How does a binder grip a surface where acidic side chains sit beside hydrophobic ones, and helices give way to loops with exposed backbone? Polar groups that give up water need new partners, while nonpolar patches need a matching shape. Here a nanobody meets that problem on an MGMT family protein from Bacteroidota.

Target sequence, possibly one domain of the protein: MKELNERYRNFFQDVYEVVRQIPPGRVSTYGAIAHYLGSKQGARTVGWAMQAAHALRGDDYVPCHRVINRLGVLTGKQFFGSPTAMQEALEAEGVPVVEDKVPDFPQRFWDPSTELQP

Starting nanobody: EVQLVESGGGLVQPGGSLRLSCAASGFTFEFYWMSWVRQAPGKGLEWIGRILLSGTTKYNPSLESLVTISRDNSKNTLYLQMNSLRAEDTATYYCARLVLLTRSGLYLYGMDVWGQGTTVTVSS

Predicted structure:
Amino acid sequence: MKELNERYRNFFQDVYEVVRQIPPGRVSTYGAIAHYLGSKQGARTVGWAMQAAHALRGDDYVPCHRVINRLGVLTGKQFFGSPTAMQEALEAEGVPVVEDKVPDFPQRFWDPSTELQP
Amino acid sequence: EVQLVESGGGLVQPGGSLRLSCAASGFTFEFYWMSWVRQAPGKGLEWIGRILLSGTTKYNPSLESLVTISRDNSKNTLYLQMNSLRAEDTATYYCARLVLLTRSGLYLYGMDVWGQGTTVTVSS
């Protein structure tokens, strides 16, 4: 039990480190991050880490708005402070959002498996 | 002062096994990805592998069957288990702390703190 809880917490920290590397103006996906980190639980567990990351501030900040689903949809928007906050954060970085989707998602996609080294 | 100190090197026969240790101090070990690198005499650096906070590992494909990286956060210690050693595994082995680099257009994995190394000699 204790080792499982500790390992789970450590996976969230691994997710945070990867997400902090996503440049402004780019986006990644729950699945791409899970794949890079070797997660057996896949994209859902990355989603849980993003929910927890909203509590982080200052030097621990995680740019959660840069993580969307594989279809380019802002499925995490409900965890921001208002219905439009995630879209506003993306638009401030030059990323267009239309009907909760990033229309130029393929051009914006940041894949940690190709952008970060081992 | 941030330090990494490797130990456990020495002379081993071909086919033998050896476990190297890397003692970390001066930083919060459990918050860092860690790596092992080696350098054979007269050769360049060769990446062995790295370990994440979760314990997930990735290895150089050419060494994957010979090595296992592990960590014990309670002891601030990184380990490298090596099996079925060959003469070409003779090298100085280094542990290193990893930091992720944020660079526009080029994304690099950094090793910002290195140990002094421990020498492994595989000889009949």

All structures and outcomes here are computed, not measured. Numbering runs sequentially along each chain and follows no antibody scheme. Every mutation is in the binder, and each mutant is built from and compared with the best design so far, the incumbent.

What's the binding verdict on p.Leu52His with p.Tyr107Leu?

Prediction: Unfavorable, with much weaker binding. In the starting binder, Leu52 in CDR2 rests against the target's Asp14 and Leu37, while Tyr107 in CDR3 has no consistent contact. The mutant cannot be placed reliably on the target, so contacts offer no explanation and neither mutation can be singled out. Both are dropped.

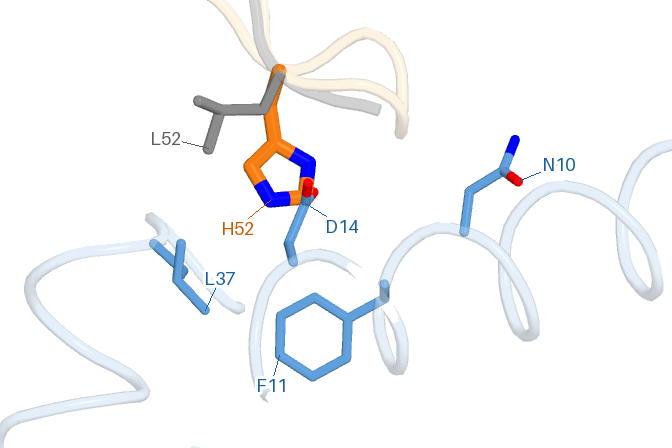
The p.Leu52His mutation, overlaid on the earlier pose near target Asp14 and Leu37, with the old side chain gray, the new one orange and target residues blue. Only one of the repeated predictions is pictured each time, with dashes for its possible hydrogen bonds; the text follows the consensus of the predictions, so the two can differ.

Is binding to the target worse or better with p.Leu98Lys?

Prediction: Better. Leu98 in CDR3 makes no lasting contact, but lysine hydrogen-bonds to the backbone of target Pro118. The backbone of binder Gly110 also gains a bond to target Gln117. A long side chain ending in an amine probably supplies a donor where leucine has none. This mutant becomes the incumbent.

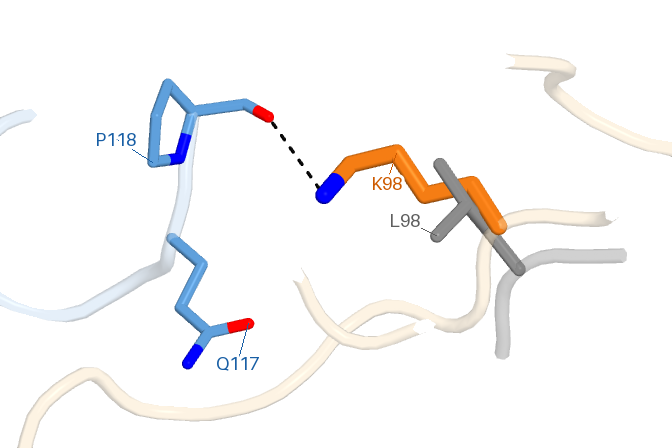
The p.Leu98Lys mutation beside target Gln117 and Pro118.

Would you expect p.Ser54Glu to loosen this binder's hold on the target?

Prediction: Yes, it loosens. Ser54 in CDR2 hydrogen-bonds to target Asp14 through both backbone and side chain. Glutamate keeps the backbone bond and the contact with target Phe11 but loses the side-chain bond. It also brings a negative charge near Asp14, a likely further cost. Serine stays.

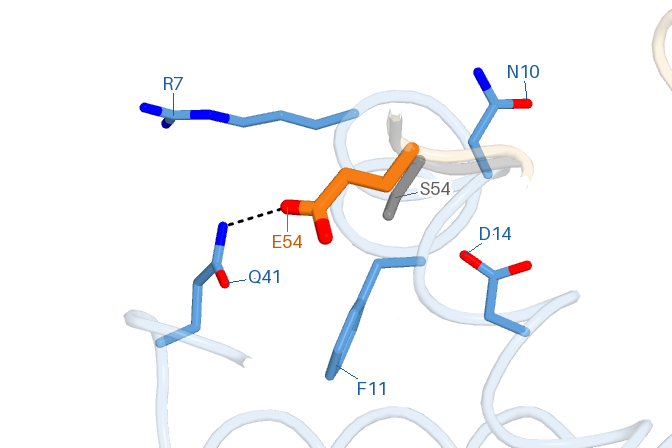
The p.Ser54Glu mutation with target Asn10, Phe11 and Asp14.

Suppose the budget covers only mutants that improve binding. Does p.Leu53Pro with p.Leu108Phe qualify?

Prediction: It doesn't; binding falls sharply. Leu53 in CDR2 lies against target Asn10 and Asp14 and bonds to both through its backbone, whereas Leu108 in CDR3 has no regular partner. Proline lacks a backbone NH and could disrupt that arrangement, but the double mutant yields no dependable pose to support the idea. The incumbent stands.

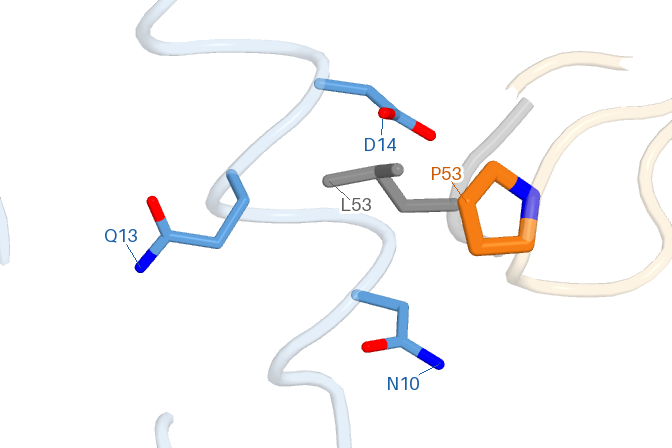
The p.Leu53Pro mutation near target Asn10, Gln13 and Asp14.

What's the verdict on combining p.Leu52Ser and p.Leu101Met?

Prediction: Favorable, with stronger binding. Binder position 52 trades packing against target Asp14 and Leu37 for a hydrogen bond to Asp14, whose carboxylate is a natural partner for a hydroxyl. In CDR3, Met101 keeps leucine's backbone bond to target Gln117 and adds packing there. Binder Arg50 and Thr56 gain bonds to the backbone of target Leu37, although some packing on target Val18 and Leu116 goes. Either mutation may contribute, and both are carried forward.

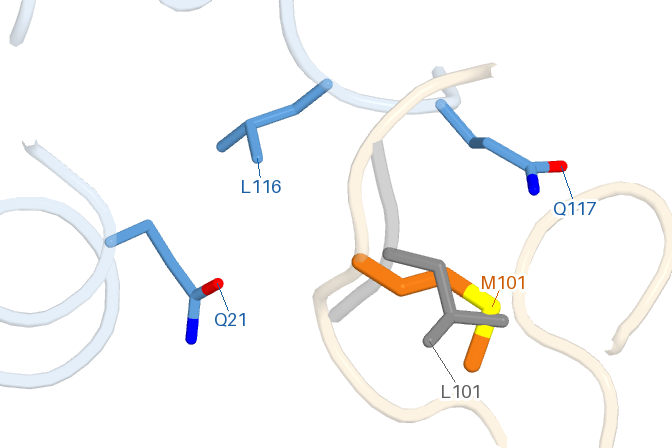
The p.Leu101Met mutation with target Gln21, Leu116 and Gln117.

Does p.Ser54Trp make binding worse or better?

Prediction: Much worse. Tryptophan still touches target Asn10 but gives up the contact with Phe11 and both bonds to Asp14. Binder Trp33 loses its own hold on Asp14, and a new bond to that aspartate from binder Thr56 apparently cannot compensate. The bulky ring probably disturbs the surrounding fit, and the mutation is discarded.

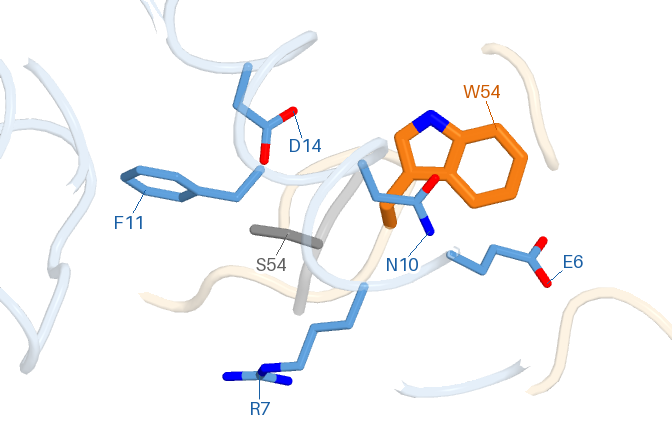
The p.Ser54Trp mutation beside target Asn10, Phe11 and Asp14.

Would you expect p.Ser52Thr to loosen the hold?

Prediction: No, the hold is about the same. Threonine preserves serine's hydrogen bond to target Asp14 and adds packing against it. The shared hydroxyl seems to be what matters, with the extra methyl group merely tolerated. The incumbent keeps Ser52.

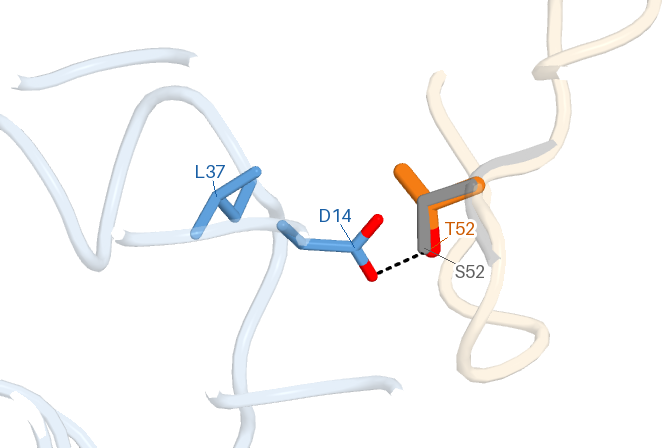
The p.Ser52Thr mutation next to target Asp14 and Leu37.

If only improved binders earn funding, does p.Ser54Asn with p.Met101Phe qualify?

Prediction: It doesn't; binding drops steeply. Binder Asn54 retains the packing on target Asn10 and Phe11 and the backbone bond to Asp14, but lacks serine's side-chain bond. Binder Phe101 keeps its backbone bond to target Gln117 without methionine's packing. Bonds from binder Arg50 to target Leu37 and from binder Thr102 to Gln117 also disappear. The blame cannot be divided, and neither mutation is kept.

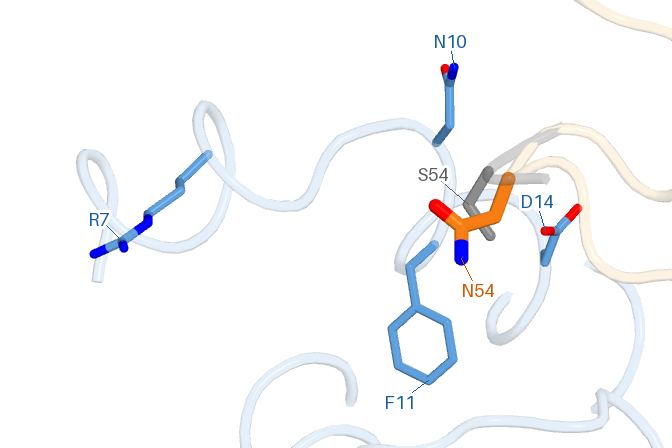
The p.Ser54Asn mutation among target Arg7, Asn10, Phe11 and Asp14.

What's the binding verdict on p.Arg50Ser?

Prediction: Unfavorable, with weaker binding. Arg50 in CDR2 hydrogen-bonds to the backbone of target Tyr36 and Leu37, at the end of a helix, where carbonyls are often available. Serine makes no stable contact, presumably because it is too short. Binder Lys58 meanwhile shifts its bond from the backbone of target His35 to that of Tyr36. Arginine is retained.

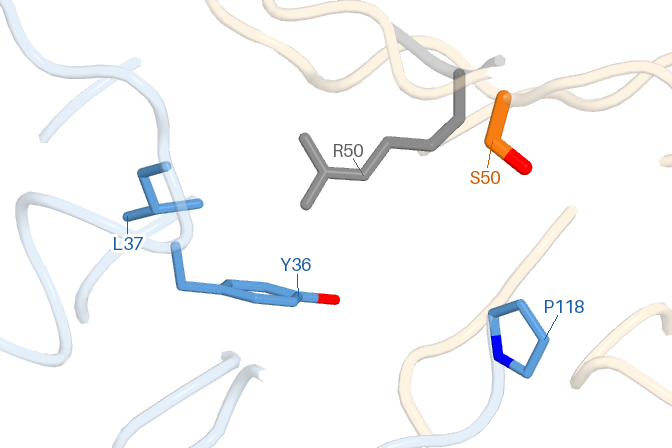
The p.Arg50Ser mutation with target Tyr36, Leu37 and Pro118.

Is binding worse or better with p.Leu53Lys plus p.Leu100Asn?

Prediction: Worse. Binder Lys53 forms a salt bridge with target Glu17 but abandons leucine's packing and backbone bonds at Asn10 and Asp14. In CDR3, Leu100 lies against target Glu17, Val18, Gln21 and Tyr36, whereas asparagine only grazes Gln117. Binder Met101 picks up contacts with Glu17 and Val18, yet the combined losses appear to outweigh the gains. The incumbent is unchanged.

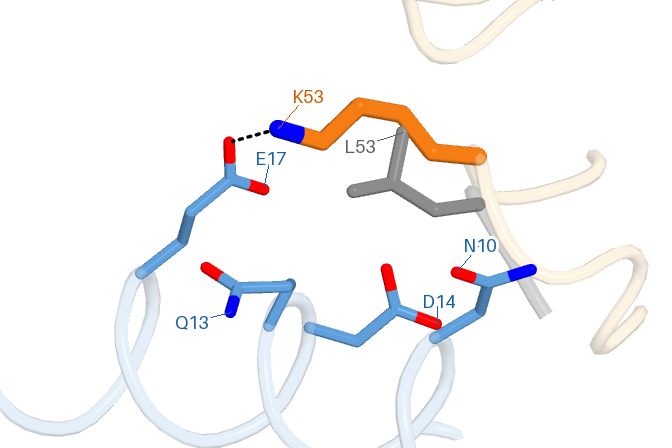
The p.Leu53Lys mutation near target Asn10, Asp14 and Glu17.

Would you expect p.Leu100Val to loosen the binder's grip?

Prediction: No, it tightens it. Valine keeps contact with target Glu17 and Gln21, leaves Val18 and Tyr36, and meets Leu116. Binder Arg103 also gains packing against target Glu115. A shorter side chain that remains hydrophobic may let CDR3 settle more comfortably along the target's C-terminal stretch. Val100 joins the incumbent.

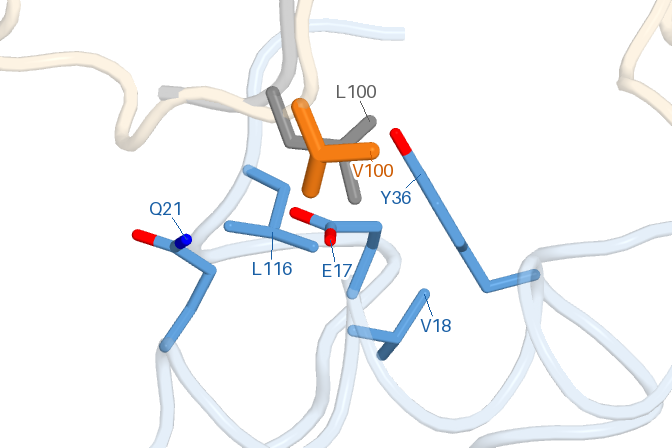
The p.Leu100Val mutation among target Glu17, Val18, Gln21, Tyr36 and Leu116.

With a budget reserved for gains in binding, does p.Ser52Phe qualify?

Prediction: It doesn't; binding is far weaker. Phenylalanine presses against target Tyr36 and Leu37 but cannot make serine's bond to Asp14. Binder Arg50 also loses its bonds to the backbone of Tyr36 and Leu37, suggesting that the ring gains its packing by displacing polar interactions. Ser52 stays.

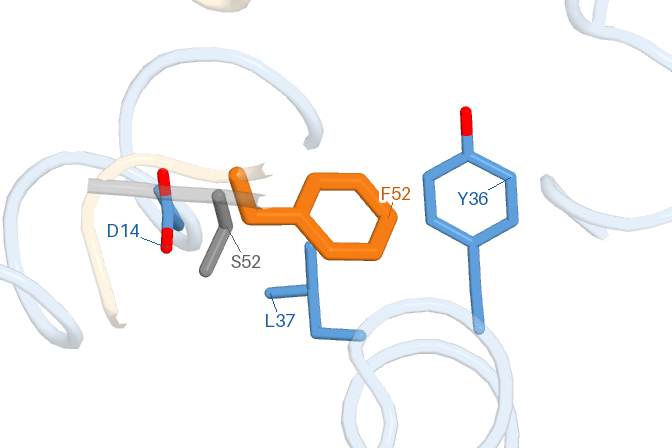
The p.Ser52Phe mutation beside target Asp14, Tyr36 and Leu37.

What's the verdict on p.Arg50Lys?

Prediction: Unfavorable, with far weaker binding. Lysine bonds to the backbone and side chain of target Tyr36 and touches Pro118, but misses arginine's bond to the Leu37 backbone. Binder Thr56 loses its bond there too. Positive charge alone seems insufficient, and arginine's broad array of donors may be needed. The contacts do not explain why lysine suffers a larger setback than serine. Arg50 remains.

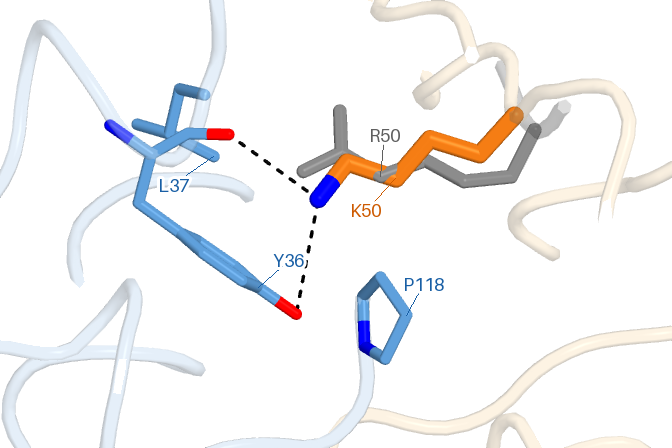
The p.Arg50Lys mutation near target Tyr36, Leu37 and Pro118.

Is binding worse or better when p.Arg50Gln accompanies p.Ser52Asn?

Prediction: Far worse. In the incumbent, Arg50 bonds to the target backbone at Tyr36 and Leu37, and Ser52 bonds to target Asp14. Both new amides can donate hydrogen bonds, though perhaps with unsuitable reach or geometry. No trustworthy pose emerges to show what either does, and both are set aside.

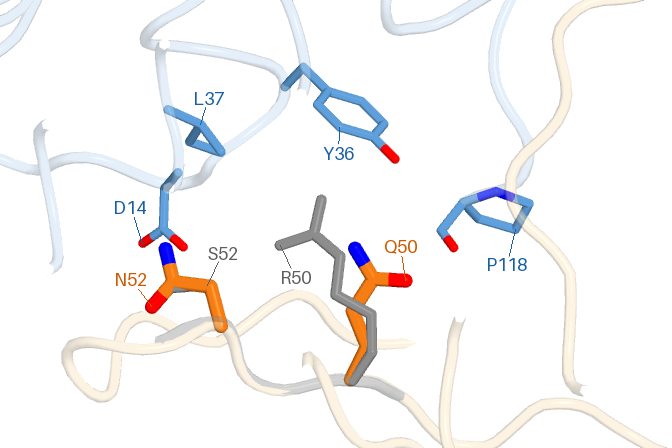
The p.Arg50Gln and p.Ser52Asn mutations, overlaid on the earlier pose with target Asp14, Tyr36, Leu37 and Pro118.

Would you expect p.Ser54Arg with p.Met101Tyr to loosen the hold?

Prediction: Yes, it loosens greatly. The pair replaces a hydroxyl that bonds to target Asp14 and a flexible side chain that lies against target Gln117, in each case with something larger. The mutant's placement is too uncertain to reveal new contacts or say which mutation matters. The incumbent stands.

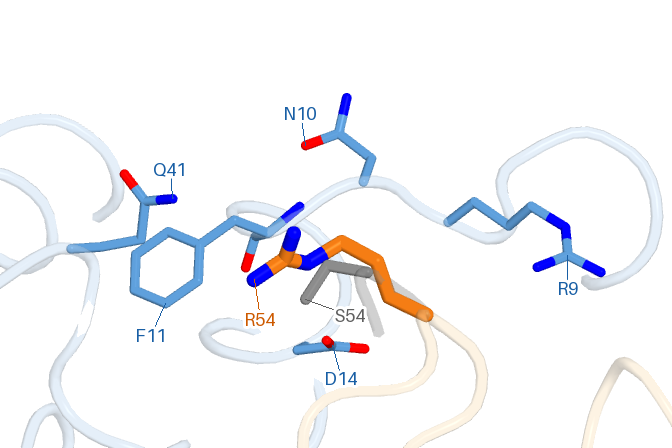
The p.Ser54Arg mutation with target Asn10, Phe11 and Asp14.

If only improved binding justifies the expense, does p.Ser54Arg alone qualify?

Prediction: It doesn't; binding falls sharply. With binder Met101 intact, this mutation by itself is enough to leave no reliable pose. Arginine might look like a good partner for target Asp14, but it probably cannot fit where serine bonds to that residue and nestles against target Asn10 and Phe11. Ser54 is kept.

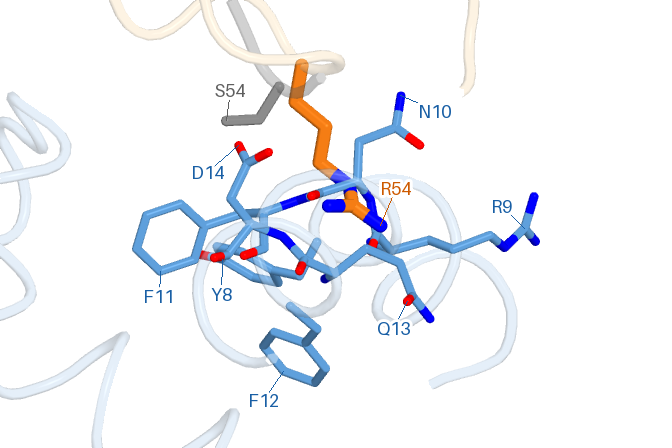
The p.Ser54Arg mutation, overlaid on the earlier pose along target Tyr8 through Asp14.

What's the binding verdict on p.Leu53Tyr?

Prediction: Unfavorable, with weaker binding. Tyrosine keeps the packing and backbone bond at target Asp14 but exchanges Asn10 for Gln13 and Glu17. Binder Thr56 loses its bond to the target's Leu37 backbone, and binder Val100 loses touch with target Gln21. The larger ring may nudge the binder out of its earlier seat. Leucine stays.

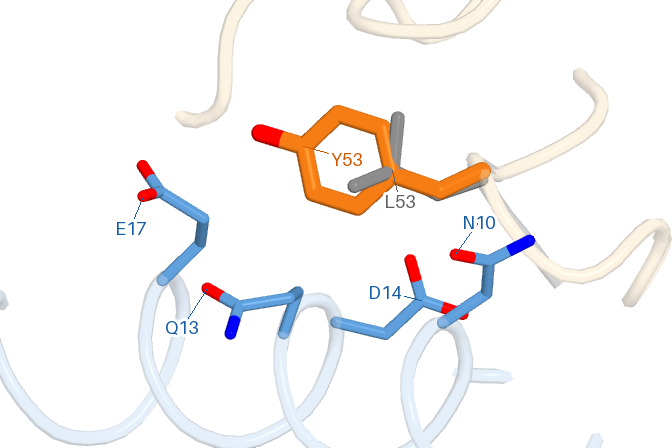
The p.Leu53Tyr mutation beside target Asn10, Gln13, Asp14 and Glu17.

The best design overall carries p.Leu52Ser, p.Leu98Lys, p.Leu100Val and p.Leu101Met. It is predicted to bind far better than the starting nanobody, and its interface is modelled with confidence.

Final nanobody: EVQLVESGGGLVQPGGSLRLSCAASGFTFEFYWMSWVRQAPGKGLEWIGRISLSGTTKYNPSLESLVTISRDNSKNTLYLQMNSLRAEDTATYYCARKVVMTRSGLYLYGMDVWGQGTTVTVSS

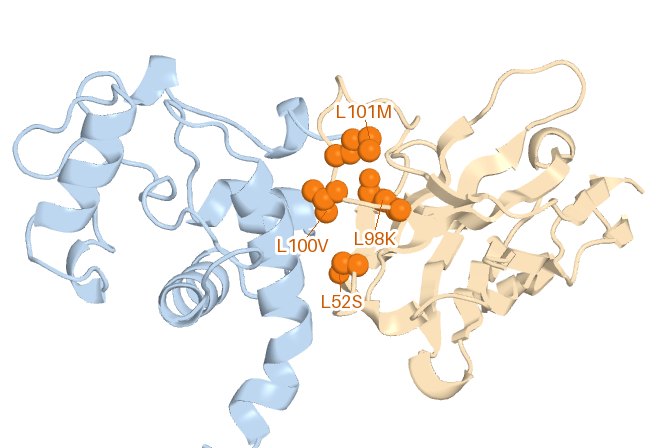
The whole final complex, with the target pale blue, the binder pale orange and side chains that differ from the start as orange spheres.

The predictions favor a binder that surrounds target Asp14 with hydrogen-bond donors: Trp33 in CDR1, the CDR2 backbone, and small hydroxyl side chains at positions 52 and 54. Serine or threonine serves at 52, while serine outperforms every replacement tried at 54. Between them, leucine is preferred at 53. At the target's His35 to Leu37 helix end, the favored arrangement has binder Arg50, Thr56 and Lys58 bonding to the backbone.

Along the target's C-terminal stretch, the predictions favor lysine at binder position 98 to reach the backbone of target Pro118, and compact, hydrophobic valine at 100. Binder Met101, Thr102, Arg103, Tyr107 and Tyr109 add hydrogen bonds here, although methionine's own benefit is never isolated. The changes to avoid are aromatic bulk at binder positions 52 to 54, either charge at 54, and replacement of Arg50, even by lysine. A new contact seldom appears to repay the loss of a hydrogen bond to target Asp14 or the Leu37 backbone.